Editing a nanobody against a bacterial DUF1456 domain-containing protein

Target, DUF1456 domain-containing protein: MKTNDILYKTSKALGLSEAEILEAYTLEGYEMDPKHLEALLKKRVDKDFVLCSYEELGMFLDGLVTLKRGPSPKKPGDDEAVELTNNLILKKLRIALELKEPETEIIFGLGDVTLSKQELKSLFRKEGHKNFKTCSDELLIAFLDGLDEFYYTGEEV

Starting nanobody, numbered sequentially along the chain: QVQLVESGGGLVQAGGSLRLSCAVSGRTASFYRMGWFRQAPGKEREFVATIRYKDGRTLYADSVKGRFTISRDTAKNMVFLQMNSLKIEDTALYYCAVLVKYEDANGRKRSYSDYWGQGTQVTVSS

All structures here are computed, and every gain or loss in binding is a prediction rather than a measurement.

Step 1 changes the nanobody's Arg52 to Val, in CDR2. Predicted binding is weaker. Arg52 forms a salt bridge with the target's Glu149 and rests against its Tyr152. The variant cannot be placed on the target with confidence, but short, uncharged valine presumably supplies neither the reach nor the charge. The starting design remains the template for further edits.

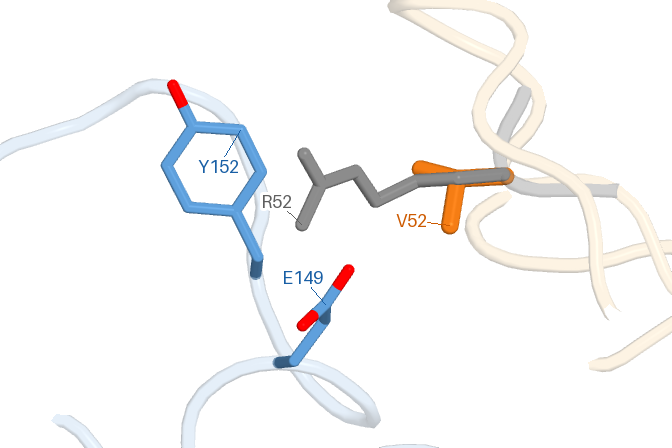
Arg52 to Val overlaid on the template's pose, with the old side chain gray, the new one orange and target residues Glu149 and Tyr152 blue. Only one of the repeated predictions is pictured each time, with dashes for its possible hydrogen bonds; the discussion ignores those that don't recur across predictions.

Step 2 combines Arg52 to Tyr with Tyr112 to Thr, in CDR3. Computed binding goes down, and no reliable pose emerges. Tyrosine is bulkier than valine but equally unable to form a salt bridge with target Glu149. Threonine removes the ring that lies against target Tyr151. Either loss could be responsible.

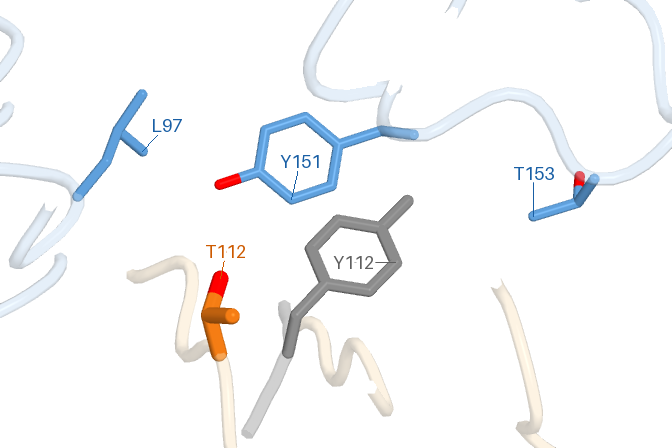
Tyr112 to Thr overlaid on the template's pose, near target Leu97, Tyr151 and Thr153.

Step 3 pairs Arg52 to Tyr with Leu59 to Asn, both in CDR2. The calculation disfavors the pair. In the template, Leu59 sits on a nonpolar stretch of target helix formed by Ile106, Gly109 and Leu110. An amide is probably a poor match there, though the uncertain pose and the accompanying loss of arginine leave its share unclear.

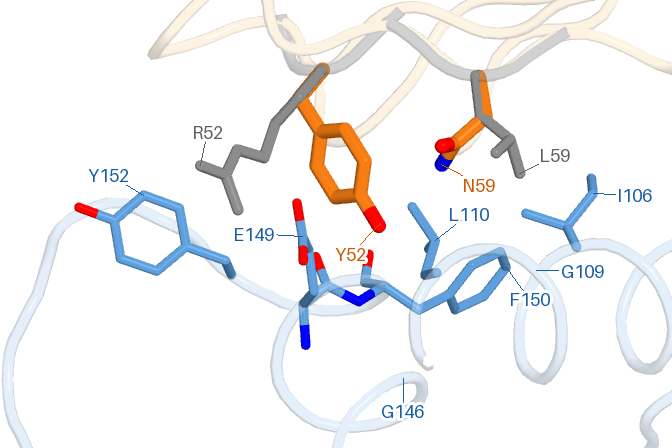
Leu59 to Asn and Arg52 to Tyr overlaid on the template's pose, with target Ile106, Gly109, Leu110, Glu149 and Tyr152.

Step 4 makes Arg33 to Phe, in CDR1, and Arg52 to Met. This variant is expected to be a weaker binder. Arg33 lies against the target's Leu110 and Phe150 and hydrogen-bonds to the backbone of its Glu149. Both replacements keep nonpolar bulk but give up the ability to donate side-chain hydrogen bonds, and Met52 lacks the charge for the salt bridge. Their actual contacts cannot be modelled dependably.

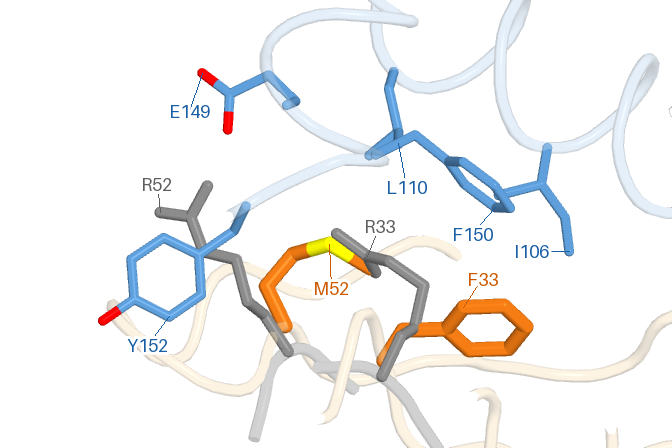
Arg33 to Phe and Arg52 to Met, with target Leu110, Glu149, Phe150 and Tyr152.

Step 5 tries Arg33 to Asn alone. Predicted affinity falls, and the binding position is again uncertain. Asparagine can donate hydrogen bonds, but it is probably too short to reach the target backbone while covering target Leu110 and Phe150 as arginine does.

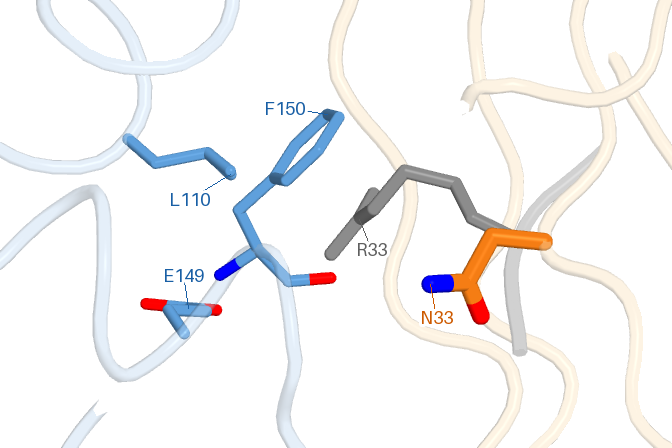
Arg33 to Asn overlaid on the template's pose, beside target Leu110, Glu149 and Phe150.

Step 6 introduces Arg108 to Glu and Arg110 to Glu in CDR3. Predicted binding weakens. Arg108 makes a salt bridge with target Glu23 and a hydrogen bond to the backbone of target Leu67, while Arg110 has no lasting contact. No clear pose results, but a carboxylate at 108 would plausibly repel Glu23. The two charge reversals cannot be judged separately.

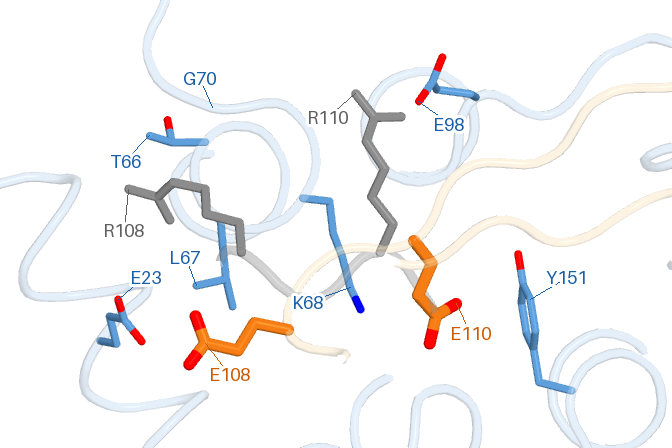
Arg108 to Glu and Arg110 to Glu, with target Glu23, Leu67, Lys68 and Glu98.

In step 7 the edit is Arg33 to Ser. Computed binding goes down, with no settled placement on the target. Serine is smaller still than asparagine and would likely leave a gap over target Leu110 and Phe150. The two single edits suggest that hydrogen-bonding ability without size is not enough here.

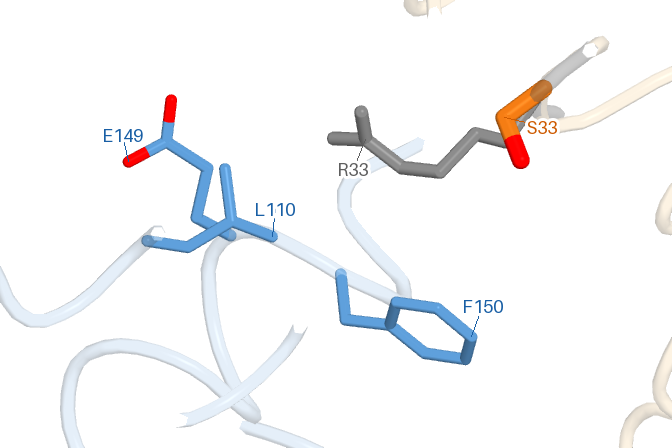
Arg33 to Ser overlaid on the template's pose, beside target Leu110, Glu149 and Phe150.

Step 8 takes Leu59 to Asn by itself. The design is expected to bind more weakly, so this edit is unfavorable even with Arg52 intact. Although the pose is unreliable, the chemistry offers a reason: an amide pressed against target Ile106, Gly109 and Leu110 would give up water with little hydrogen bonding in return.

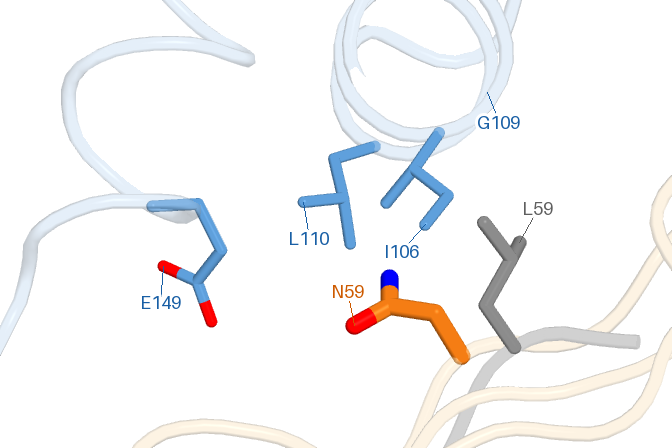
Leu59 to Asn, with target Ile106, Gly109, Leu110 and Glu149.

Step 9 brings Thr50 to Met together with Asp55 to Ser, both in CDR2. Predicted affinity falls. Thr50 only grazes target Ile106, and Asp55 only grazes target Tyr152. Methionine might crowd the interface, or aspartate might help shape the loop, but such light contacts and an unresolved variant pose do not explain the result.

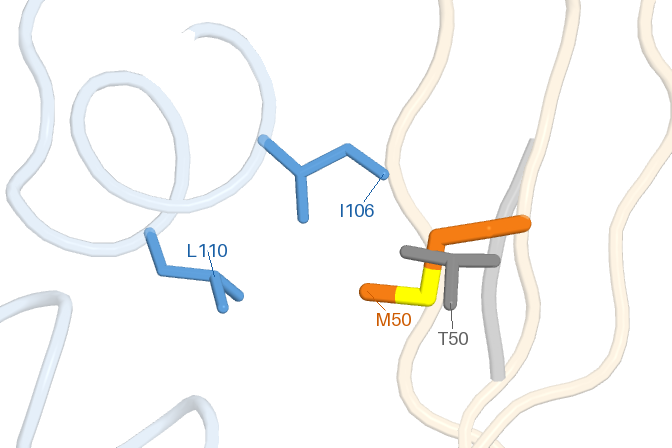
Thr50 to Met, near target Ile106 and Leu110.

Step 10 tests Leu59 to His. It is disfavored by the calculation, which finds no convincing pose. Histidine offers more surface than asparagine, yet its flat, polar ring probably suits the target's Ile106, Gly109 and Leu110 less well than leucine's branched hydrocarbon does.

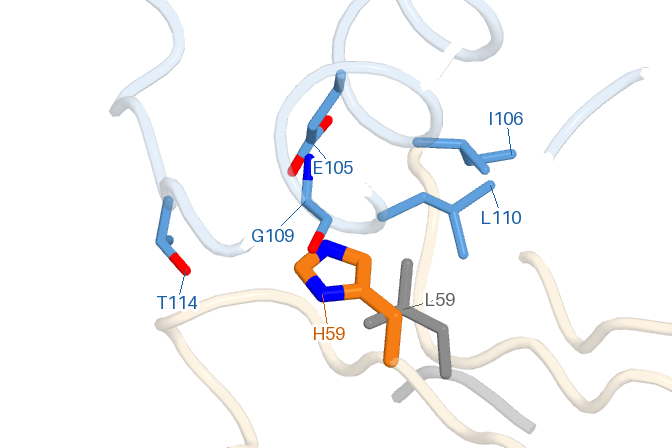
Leu59 to His, with target Glu105, Ile106, Gly109 and Leu110.

Step 11 changes Arg110 to Lys. Predicted binding is stronger. The arginine has no persistent target contact, and the lysine merely brushes target Lys68. Elsewhere, the nanobody's Arg33 stops packing against the target's Leu110. These contacts do not account for the gain. The Lys110 design becomes the template.

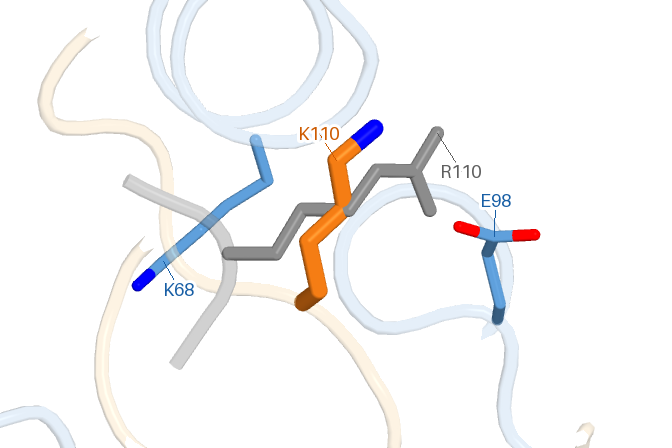
Arg110 to Lys, near target Lys68 and Glu98.

Step 12 makes Arg108 to Lys and Ser113 to Thr in CDR3. Computed binding goes down sharply, and the complex cannot be modelled with confidence. In the template, Arg108 pairs with target Glu23 while both touching target Leu67 and hydrogen-bonding to its backbone. Lysine keeps the charge but may not manage all this without arginine's broad guanidinium group. Ser113 has no regular target contact, though a branched threonine could still disturb the loop.

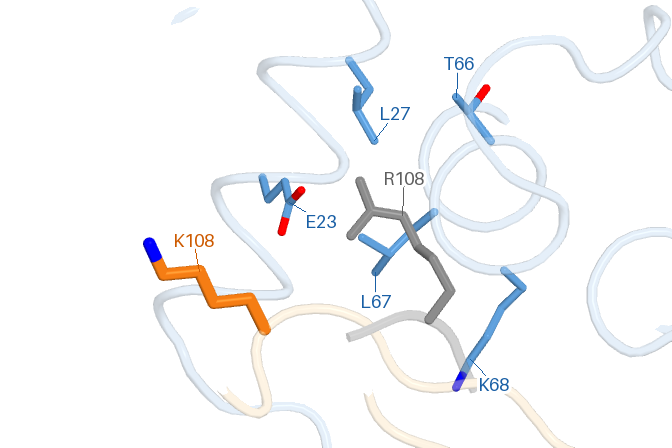
Arg108 to Lys overlaid on the template's pose, with target Glu23, Leu67 and Lys68.

Step 13 combines Tyr32 to His with Arg33 to Trp in CDR1. Predicted affinity rises. Position 32 trades packing on target Thr153 for a hydrogen bond to the backbone of target Phe150. Trp33 keeps arginine's packing and backbone hydrogen bond with Phe150, gives up the bond to the target's Glu149 backbone, and regains contact with target Leu110. Tryptophan may suit this spot because it joins a broad nonpolar face to an NH donor, although the gain belongs to the pair.

Neighboring nanobody residues adjust too. Arg52 picks up a hydrogen bond to the Glu149 backbone, Thr50 replaces Phe37 against target Ile106, and Glu44 touches target Lys117. Both edits enter the template.

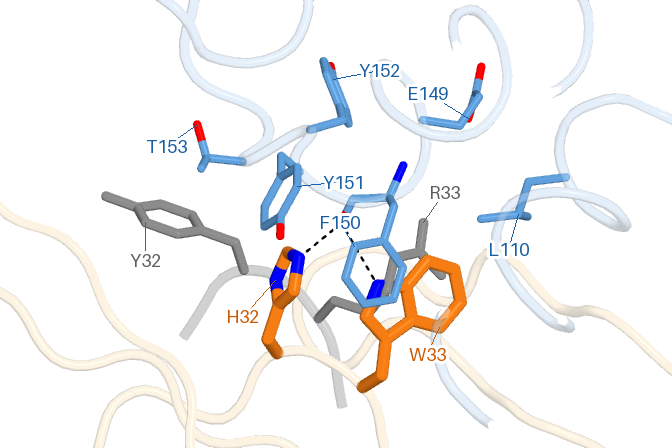
Arg33 to Trp and Tyr32 to His, with target Leu110, Glu149, Phe150 and Thr153.

Step 14 pairs Arg57 to Lys with Leu59 to Gln in CDR2. The result is expected to be a much weaker binder and has no trustworthy pose. Arg57 provides a second salt bridge to target Glu149, which lysine could in principle retain. Glutamine is another polar residue facing target Ile106, Gly109 and Leu110, consistent with the earlier losses at 59, but the edit at 57 may contribute as well.

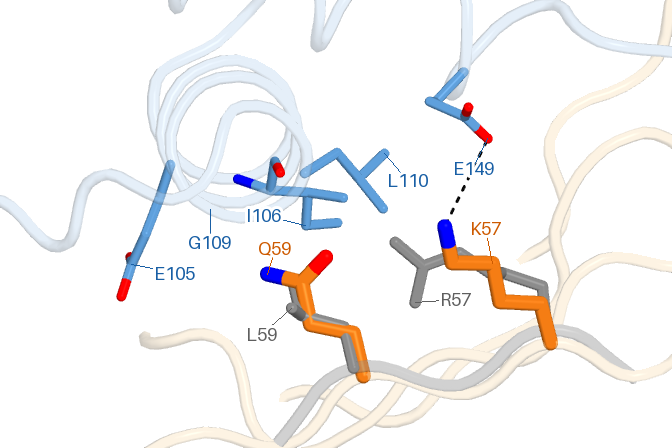
Leu59 to Gln and Arg57 to Lys, with target Ile106, Gly109, Leu110 and Glu149.

Step 15 introduces Leu99 to Thr and Tyr112 to Gly in CDR3. Predicted binding is weaker. Leu99 packs against target Phe150, whereas threonine only skims target Glu103. Glycine loses Tyr112's contact with target Tyr151, and the nanobody's Asp114 loses a salt bridge to target Lys100. Uncovering two adjacent aromatic residues on the target is a likely cause.

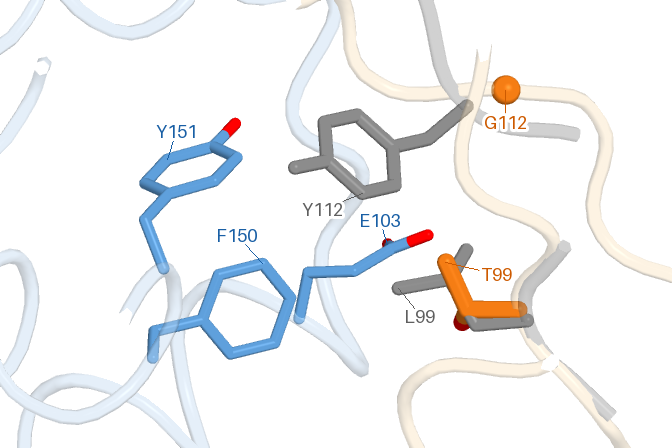
Leu99 to Thr and Tyr112 to Gly, with target Glu103, Phe150 and Tyr151.

Step 16 tries Trp33 to Phe with Arg57 to Gln. Computed binding goes down. Phenylalanine still lies against target Phe150, but it no longer reaches target Leu110 and has no NH for the backbone hydrogen bond. Neutral Gln57 keeps only a faint contact with target Glu149 in place of a salt bridge. Each edit removes a polar interaction, so both may matter.

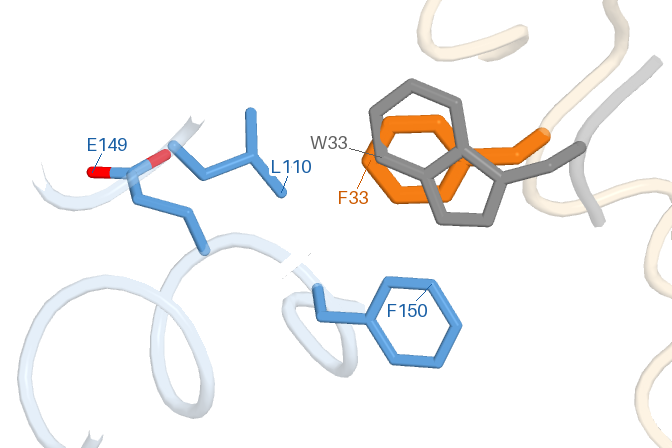
Trp33 to Phe, with target Leu110, Glu149 and Phe150.

Step 17 makes Lys54 to Phe in CDR2 and Asp114 to Met in CDR3. Predicted affinity rises markedly. Lys54 has a hydrogen bond to the backbone of target Thr153 and a salt bridge with target Glu155; phenylalanine instead lies across the target's Tyr152, Thr153 and Gly154. Asp114 pairs with target Lys100 but also sits close to the like-charged target Glu103, while neutral methionine packs against Glu103.

Added packing and relief of repulsion plausibly outweigh the two lost salt bridges, though neither edit is tested alone. The nanobody's His32 also gains contact with Thr153 and a hydrogen bond to the Tyr152 backbone. Its Asp62 now hydrogen-bonds to target Thr114, and its Glu44 stops packing on target Lys117. This design becomes the template.

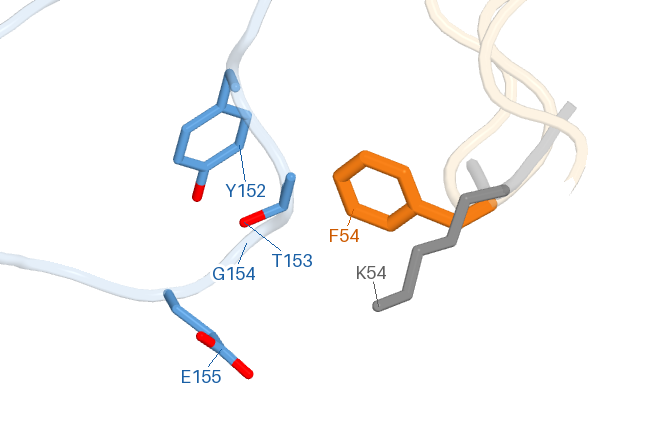
Lys54 to Phe, with target Tyr152, Thr153, Gly154 and Glu155.

Step 18 combines Leu99 to Lys with Tyr112 to Thr. The calculation strongly disfavors the variant. Lys99 still packs on target Phe150 but brings a charge to that nonpolar surface, and Thr112 loses the contact with target Tyr151. The nanobody's His32 shifts its packing from target Thr153 to Tyr151, and its Arg52 comes away from target Tyr152. Arg108 gains packing and a salt bridge with target Glu20, apparently too little to compensate.

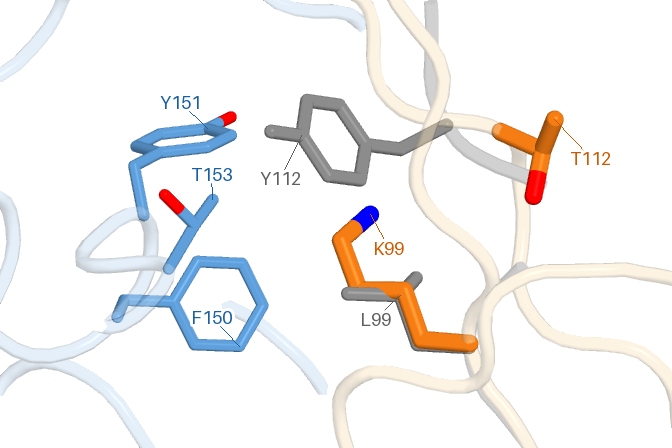
Leu99 to Lys and Tyr112 to Thr, with target Phe150, Tyr151 and Thr153.

The best design is the template from step 17, carrying Tyr32 to His, Arg33 to Trp, Lys54 to Phe, Arg110 to Lys and Asp114 to Met. Its interface is modelled confidently, and its predicted binding is far stronger than that of the starting nanobody.

Final nanobody: QVQLVESGGGLVQAGGSLRLSCAVSGRTASFHWMGWFRQAPGKEREFVATIRYFDGRTLYADSVKGRFTISRDTAKNMVFLQMNSLKIEDTALYYCAVLVKYEDANGRKKSYSMYWGQGTQVTVSS

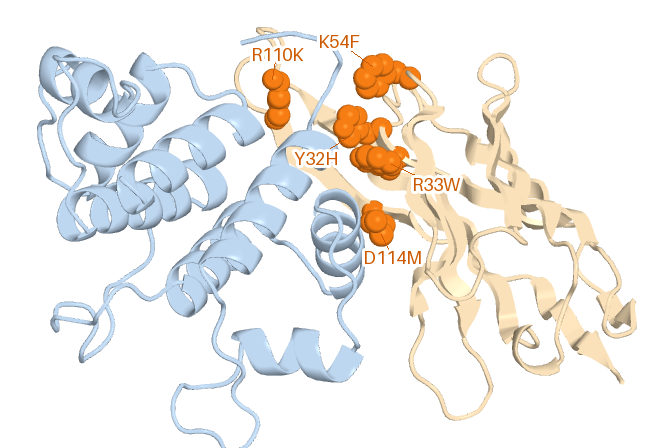
The whole final complex, with the target pale blue, the nanobody pale orange and side chains that differ from the start as orange spheres.

The predictions favor a binder that covers the target's stretch from Glu149 to Gly154 with large side chains while hydrogen-bonding to its backbone. Nanobody Trp33 does both at target Phe150, and His32 adds backbone bonds. Leu99, Tyr112 and Phe54 supply nonpolar or aromatic contact with target Phe150, Tyr151 and the Tyr152 to Gly154 loop, respectively. On the target helix bearing Ile106, Gly109 and Leu110, the calculations prefer hydrophobic leucine at nanobody position 59, with Phe47 and Thr50 also meeting Ile106.

Near the target's glutamates, the favored design keeps Arg52 and Arg57 for Glu149 and Arg108 for Glu23, and places neutral Met114 beside Glu103. Lys110 is favored without a clear structural reason. The predictions argue against small residues at nanobody position 33, polar ones at 59, and losing the arginine at 52, each supported by single edits. They also discourage replacing Arg57, Leu99, Arg108 or Tyr112, though that evidence comes only from paired edits.